Q: The target is a HEPN domain-containing protein from a Candidatus Bathyarchaeota archaeon, possibly a single domain of it: MSEAKPSGDDYLFEIAVFLATSALNCMDEPHLYGPFRLLDALSKIVDLPKYAPCLKEDPFLQRIKAIVDEKKFLIMYNVEEFRRAIDEVVKMLAKELKRRYLETSDKEK

The starting binder is a nanobody, numbered sequentially along its chain: QVQLQESGGGLVQAGGSLRLSCAASGNISSSNLMGWYRQAPGKEREFVAAIYGGDSKNYADSVKGRFTISRDNAKNTVYLQMNSLKPEDTAVYYCASLLNEYWGQGTQVTVSS

In silico complex, binder last:
Amino acid sequence: MSEAKPSGDDYLFEIAVFLATSALNCMDEPHLYGPFRLLDALSKIVDLPKYAPCLKEDPFLQRIKAIVDEKKFLIMYNVEEFRRAIDEVVKMLAKELKRRYLETSDKEK
Amino acid sequence: QVQLQESGGGLVQAGGSLRLSCAASGNISSSNLMGWYRQAPGKEREFVAAIYGGDSKNYADSVKGRFTISRDNAKNTVYLQMNSLKPEDTAVYYCASLLNEYWGQGTQVTVSS
């Protein structure tokens, strides 16, 4: 792999390739590979600002990435905790989405 | 189907080192996430280390800093470098692909005091 970082456009294209090939591969893989690949994609999306300077890093999403990068390996030895980790990430995102929506709605009033 | 073959086990004194190898053959499209597990007599099989993609790695707390997992994609081979071995590392070591659908036969590691 080249030492040079991809551009933001190249990185986005790589994520598209990752998602499409993952969807195809999941047709023939054990079903838990799906959640694992989706968490990996989430982690890649959080990194987008590193390759596209016009985007600002999001501290909340950086916390999500840290959790995901560590907890995805639970699939190897503790599927129940893997499920709980996913559930927690979903809850964190949903709570933060509601907070951001309510903030925007208050400003529009 | 994926076939996995472990090698590199043996008898070693405490403080010593061993390198385990896991060669994969067959349809390896599902082998991107690989791991090492171990089972001591009378105990449940436990996770040791995993490698995903190019160089994403994860270790059980009991082996962090002493064991290193690595991969040679050209040879379809995953390695476990075990340093500073302790008697409690004595076990049969198994290589496995994602979700334990494919396992090797195991290689014995014995660490004498």

A: Every structure and binding outcome discussed here is a computational prediction, not a measurement.

Q: In the binder's CDR1, S30 only grazes the target's E29 and Y33. What does S30->P do?

A: It is computed to be neutral, so the parent sequence stays. The proline makes no lasting target contact, and binder L99 loses touch with target P30. Position 30 seems too peripheral for proline's rigid ring to matter much.

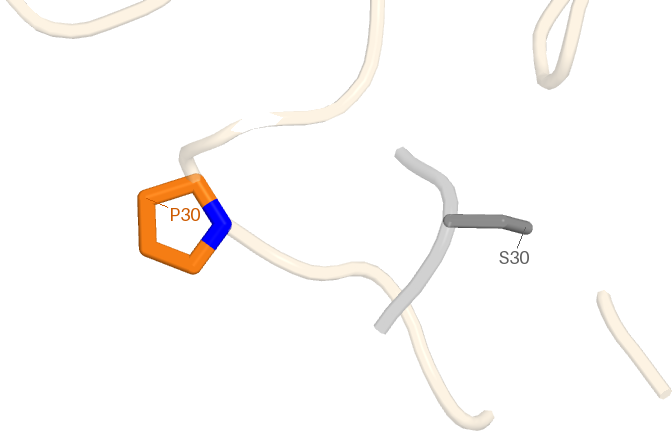
S30->P, with the old side chain in gray and the new in orange; target residues are blue in close-ups, but none is near enough to appear here. These views use one predicted model apiece and draw its polar contacts as dashes; some don't hold up in repeat predictions, and the text doesn't count them.

Q: L98 in CDR3 rests against the target's Y33 and I75. How does L98->P fare?

A: This substitution is computed to be favorable, and the design becomes the parent sequence. P98 lies against target M76 instead. Binder N100 now packs against and hydrogen-bonds to target Y33, although L99 loses target P30. Proline restricts the backbone, which may hold CDR3 in a shape that suits this surface.

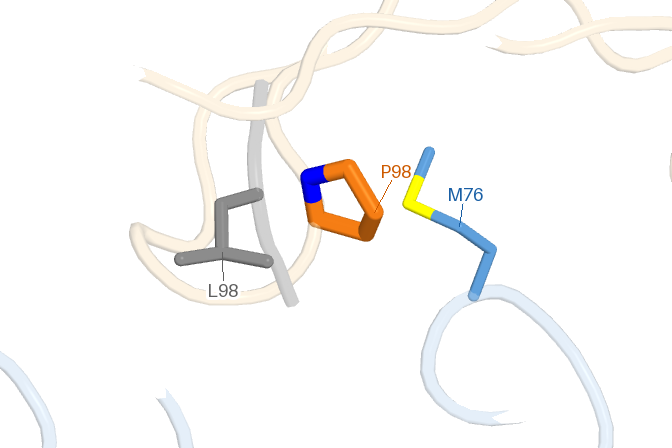
L98->P beside target M76.

Q: The binder's L33, in CDR1, nestles among target Y33, F36, F73 and M76. What about L33->G?

A: That is computed to be strongly unfavorable, and no reliable binding pose emerges. Glycine has no side chain, so it probably leaves a gap where leucine filled a hydrophobic patch.

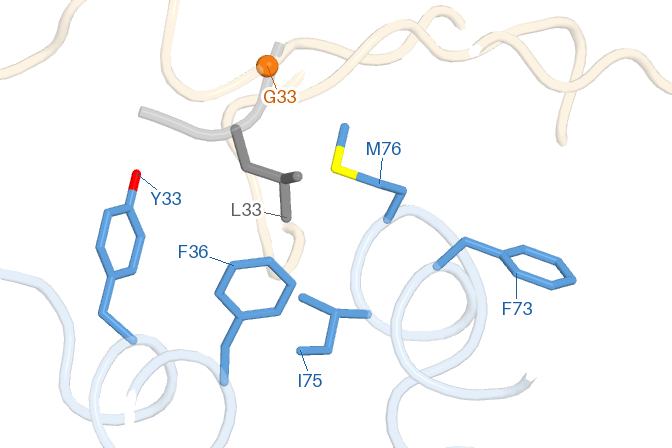
L33->G with target Y33, F36, F73, I75 and M76.

Q: And L33->Y, which puts a larger side chain among those same four target residues?

A: It too is computed to be very unfavorable, with no convincing placement of the binder. Tyrosine's rigid ring and polar hydroxyl may fit poorly in a space that suits leucine.

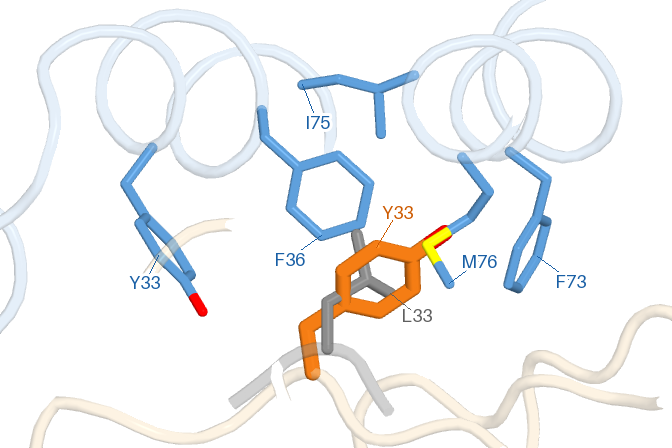
L33->Y with target Y33, F36, F73, I75 and M76.

Q: G35, also in CDR1, just brushes target M76. What happens with G35->D?

A: The change is computed to be highly unfavorable, and the prediction settles on no dependable complex. Aspartate adds bulk and charge beside a nonpolar methionine, where there may be little room for any side chain.

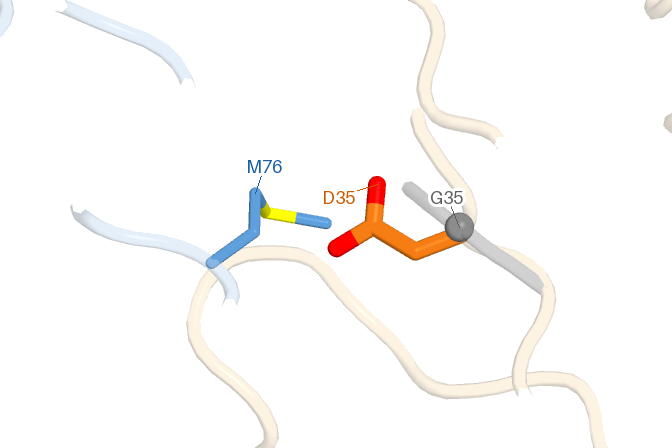
G35->D, overlaid on the parent's pose, near target M76.

Q: In the parent sequence, N58 of CDR2 hydrogen-bonds to target E70 and leans on F73. What is predicted for N58->P?

A: Proline here is computed to be unfavorable. It still meets target F73, but the bond to E70 disappears, and binder A50 loses its own contact with F73. Proline cannot donate a hydrogen bond and may also distort the local backbone.

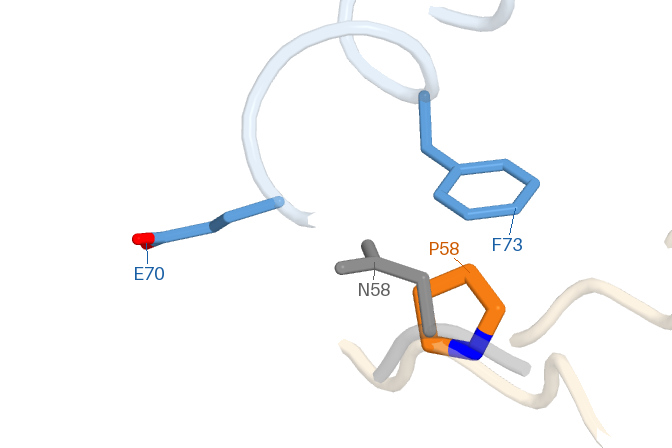
N58->P with target E70 and F73.

Q: N100 in CDR3 lies against target Y33 and hydrogen-bonds to it. How does N100->D compare?

A: It is computed to make little difference and is not kept. Aspartate preserves both interactions with target Y33. It has nearly the same shape as asparagine and can also accept a hydrogen bond, which likely explains the tie.

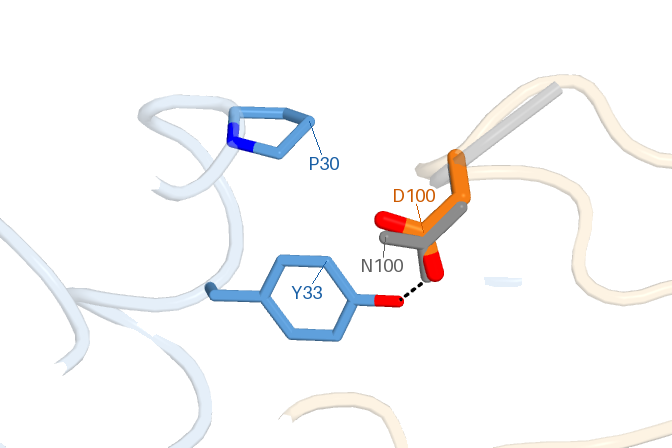
N100->D with target P30 and Y33.

Q: Y52 in CDR2 contacts target F36, D40 and F73, with a hydrogen bond to D40. What does Y52->F give?

A: A design computed to be on a par with the parent sequence, which stays. F52 retains only the contact with target F36. Since losing the hydroxyl and its bond costs nothing evident, the ring against F36 may be the more useful part.

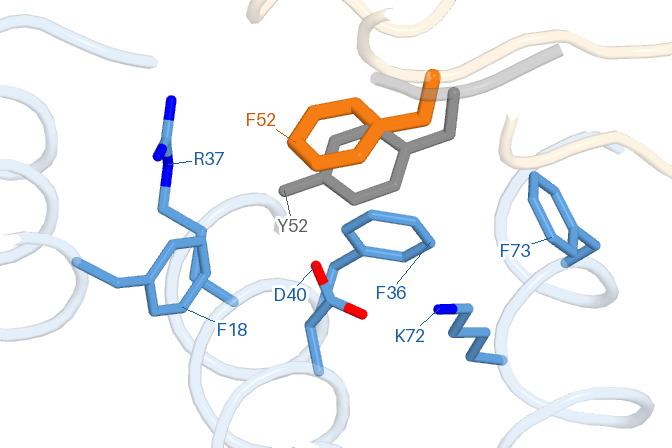
Y52->F with nearby target residues, including F36, D40 and F73.

Q: Back at binder L33, surrounded by target Y33, F36, F73 and M76, what about L33->R?

A: Arginine is computed to be severely unfavorable, leaving no trustworthy pose. Its long, charged side chain is probably hard to bury among aromatic rings and a methionine.

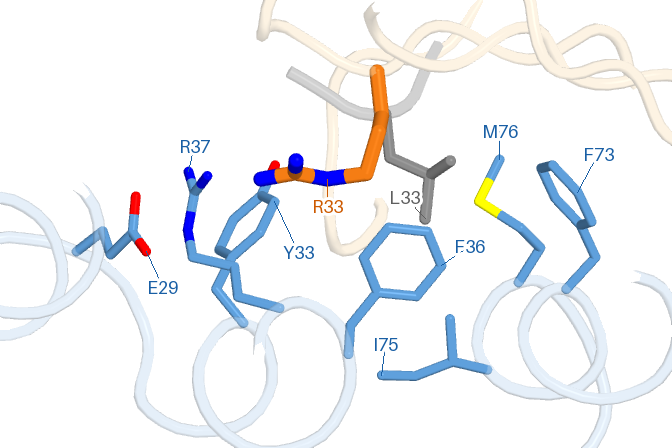
L33->R, overlaid on the parent's pose, with target residues including Y33, F36, R37, F73 and M76.

Q: L33->F swaps that leucine for a nonpolar ring at the same patch. How does it do?

A: By a wide margin, it is computed to be unfavorable. F33 does pack against target F36, F73, I75 and M76, and forms a backbone hydrogen bond with target Y33, so the contacts alone do not explain the drop. Taken with glycine, tyrosine and arginine, it suggests that leucine's size and branched shape matter as well as its hydrophobicity.

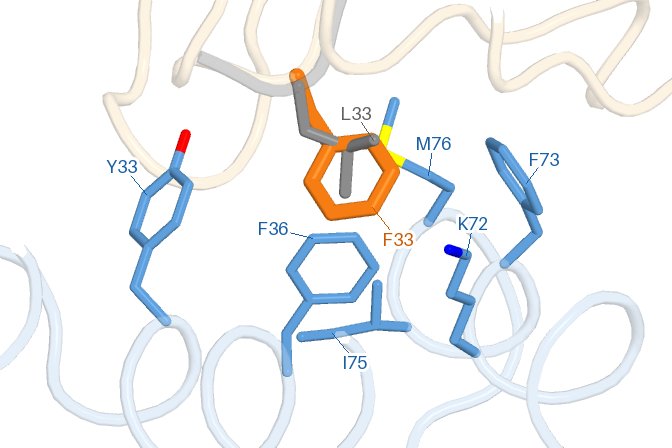
L33->F with target residues including Y33, F36, F73, I75 and M76.

Q: What if binder G35, with its slight touch on target M76, undergoes G35->F?

A: The result is computed to be strongly unfavorable, with no credible docked arrangement. Both a charged and a nonpolar replacement fare badly here, so lack of space is the likelier cause.

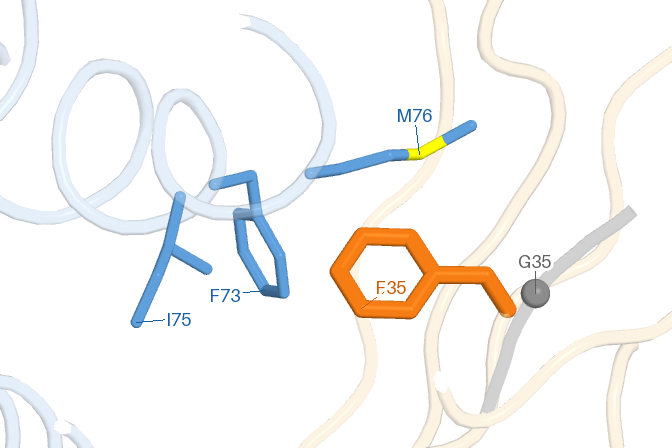
G35->F with target F73, I75 and M76.

Q: The binder's N32, in CDR1, scarcely reaches target Y33. What comes of N32->Y?

A: The effect is computed to be neutral, and the parent sequence is unchanged. The tyrosine also only skims target Y33, so its extra surface apparently goes unused.

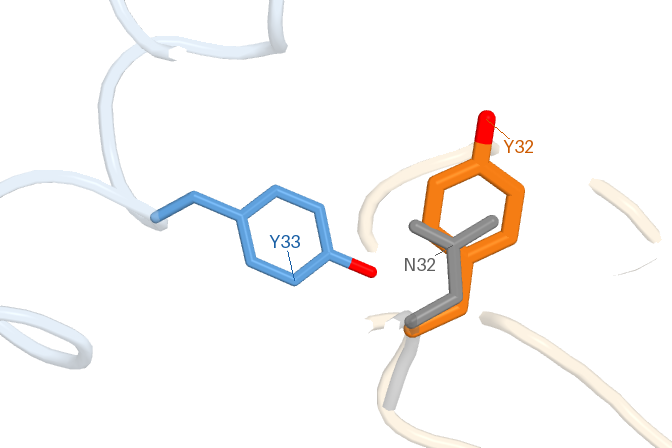
N32->Y near target Y33.

Q: Binder N100 still has its packing and hydrogen bond with target Y33. What does N100->Y do?

A: Tyrosine is computed to be favorable, and this design, which also carries P98, becomes the parent sequence. The hydrogen bond goes, but Y100 packs against both P30 and Y33 of the target, and binder L99 regains target P30. A broad aromatic ring probably covers the proline and tyrosine rings better than the small asparagine or aspartate can.

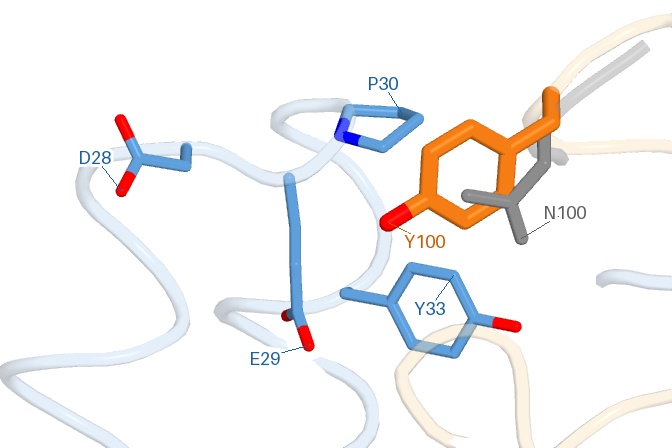
N100->Y with target D28, E29, P30 and Y33.

Q: In this parent sequence, binder Y52 still touches target F36 and F73 and hydrogen-bonds to D40. How does Y52->F fare now?

A: Again it is computed to be neutral, so Y52 stays. This time the phenylalanine contacts target F36, R37 and F73. Both comparisons suggest that the bond to D40 is dispensable when an aromatic ring remains.

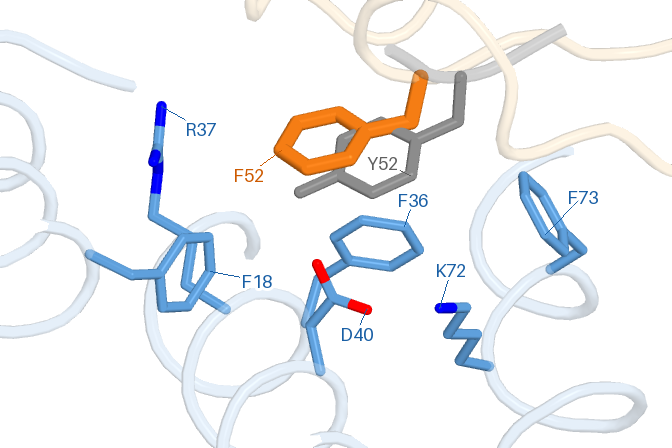
Y52->F in the Y100 background, with target residues including F36, R37, D40 and F73.

Q: S56 in CDR2 makes glancing contact with target K72 and F73. What about S56->Y?

A: That substitution is computed to be unfavorable. Y56 merely brushes target F73 and no longer reaches K72. The ring finds no real packing, though such faint contacts do not explain the decline.

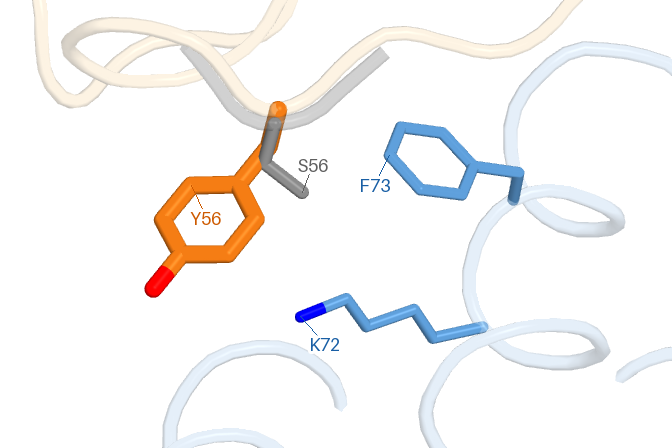
S56->Y with target K72 and F73.

Q: Binder S30 has no persistent target contact in the current parent sequence. What is the effect of S30->G?

A: It is computed to be unfavorable. Glycine makes no stable contact either, so any cause is probably indirect. It may loosen CDR1, the loop that carries L33, which would fit with rigid proline being tolerated earlier.

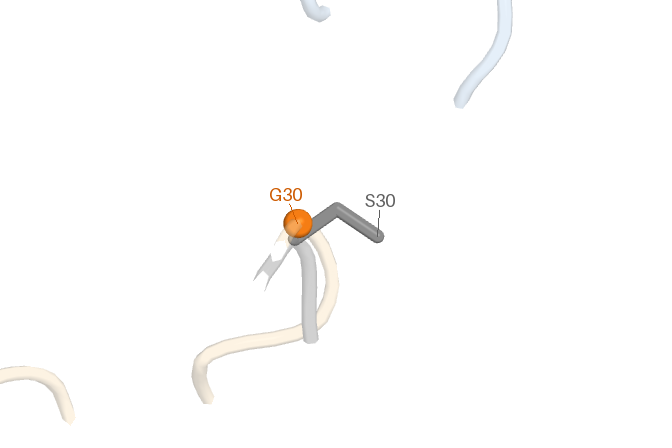
S30->G, with no target residue close enough to be drawn.

Q: Which design is best overall?

A: The one with L98->P + N100->Y. It is computed to be far more favorable than the starting nanobody, and its interface is predicted with moderate confidence.

Its sequence is: QVQLQESGGGLVQAGGSLRLSCAASGNISSSNLMGWYRQAPGKEREFVAAIYGGDSKNYADSVKGRFTISRDNAKNTVYLQMNSLKPEDTAVYYCASPLYEYWGQGTQVTVSS

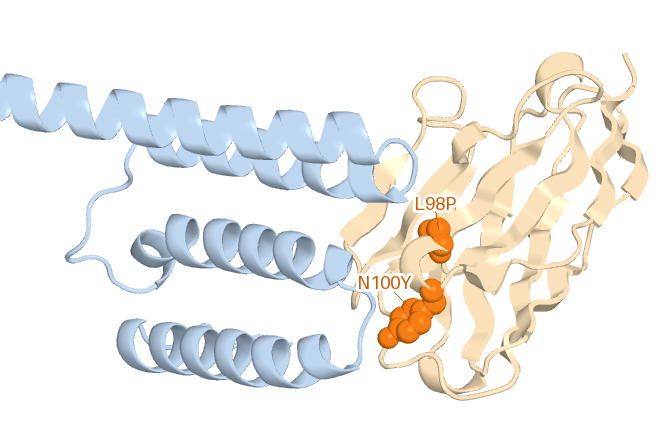
The whole final complex, with the target in pale blue, the binder in pale orange and the side chains from L98->P + N100->Y as orange spheres.

Q: What does this target want from a binder?

A: The predictions favor close nonpolar packing on the target's helical residues Y33, F36, F73, I75 and M76, extending to P30 in a loop. On the binder, they favor leucine at 33 in the middle of that patch, glycine at 35, and an aromatic ring at 52 against target F36, with or without a hydroxyl.

In CDR3, they favor proline at 98 against target M76 and tyrosine at 100 over target P30 and Y33. Between these, binder L99 covers target P30, L32, Y33 and I75. Binder A50 and N58 meet target F73, while in the framework F47 lies on target M76 and Y77, and Y37 hydrogen-bonds to the backbone of M76. Y37, F47, A50 and L99 are never varied here, so their importance is inferred from contacts alone.

Above all, the predictions argue against shrinking, enlarging or charging binder position 33, and against adding bulk or charge at 35. They also disfavor proline at 58, tyrosine at 56 and glycine at 30. Added aromatic surface appears to help where it finds something to pack against, as at 100, and brings no predicted gain where it only grazes the target.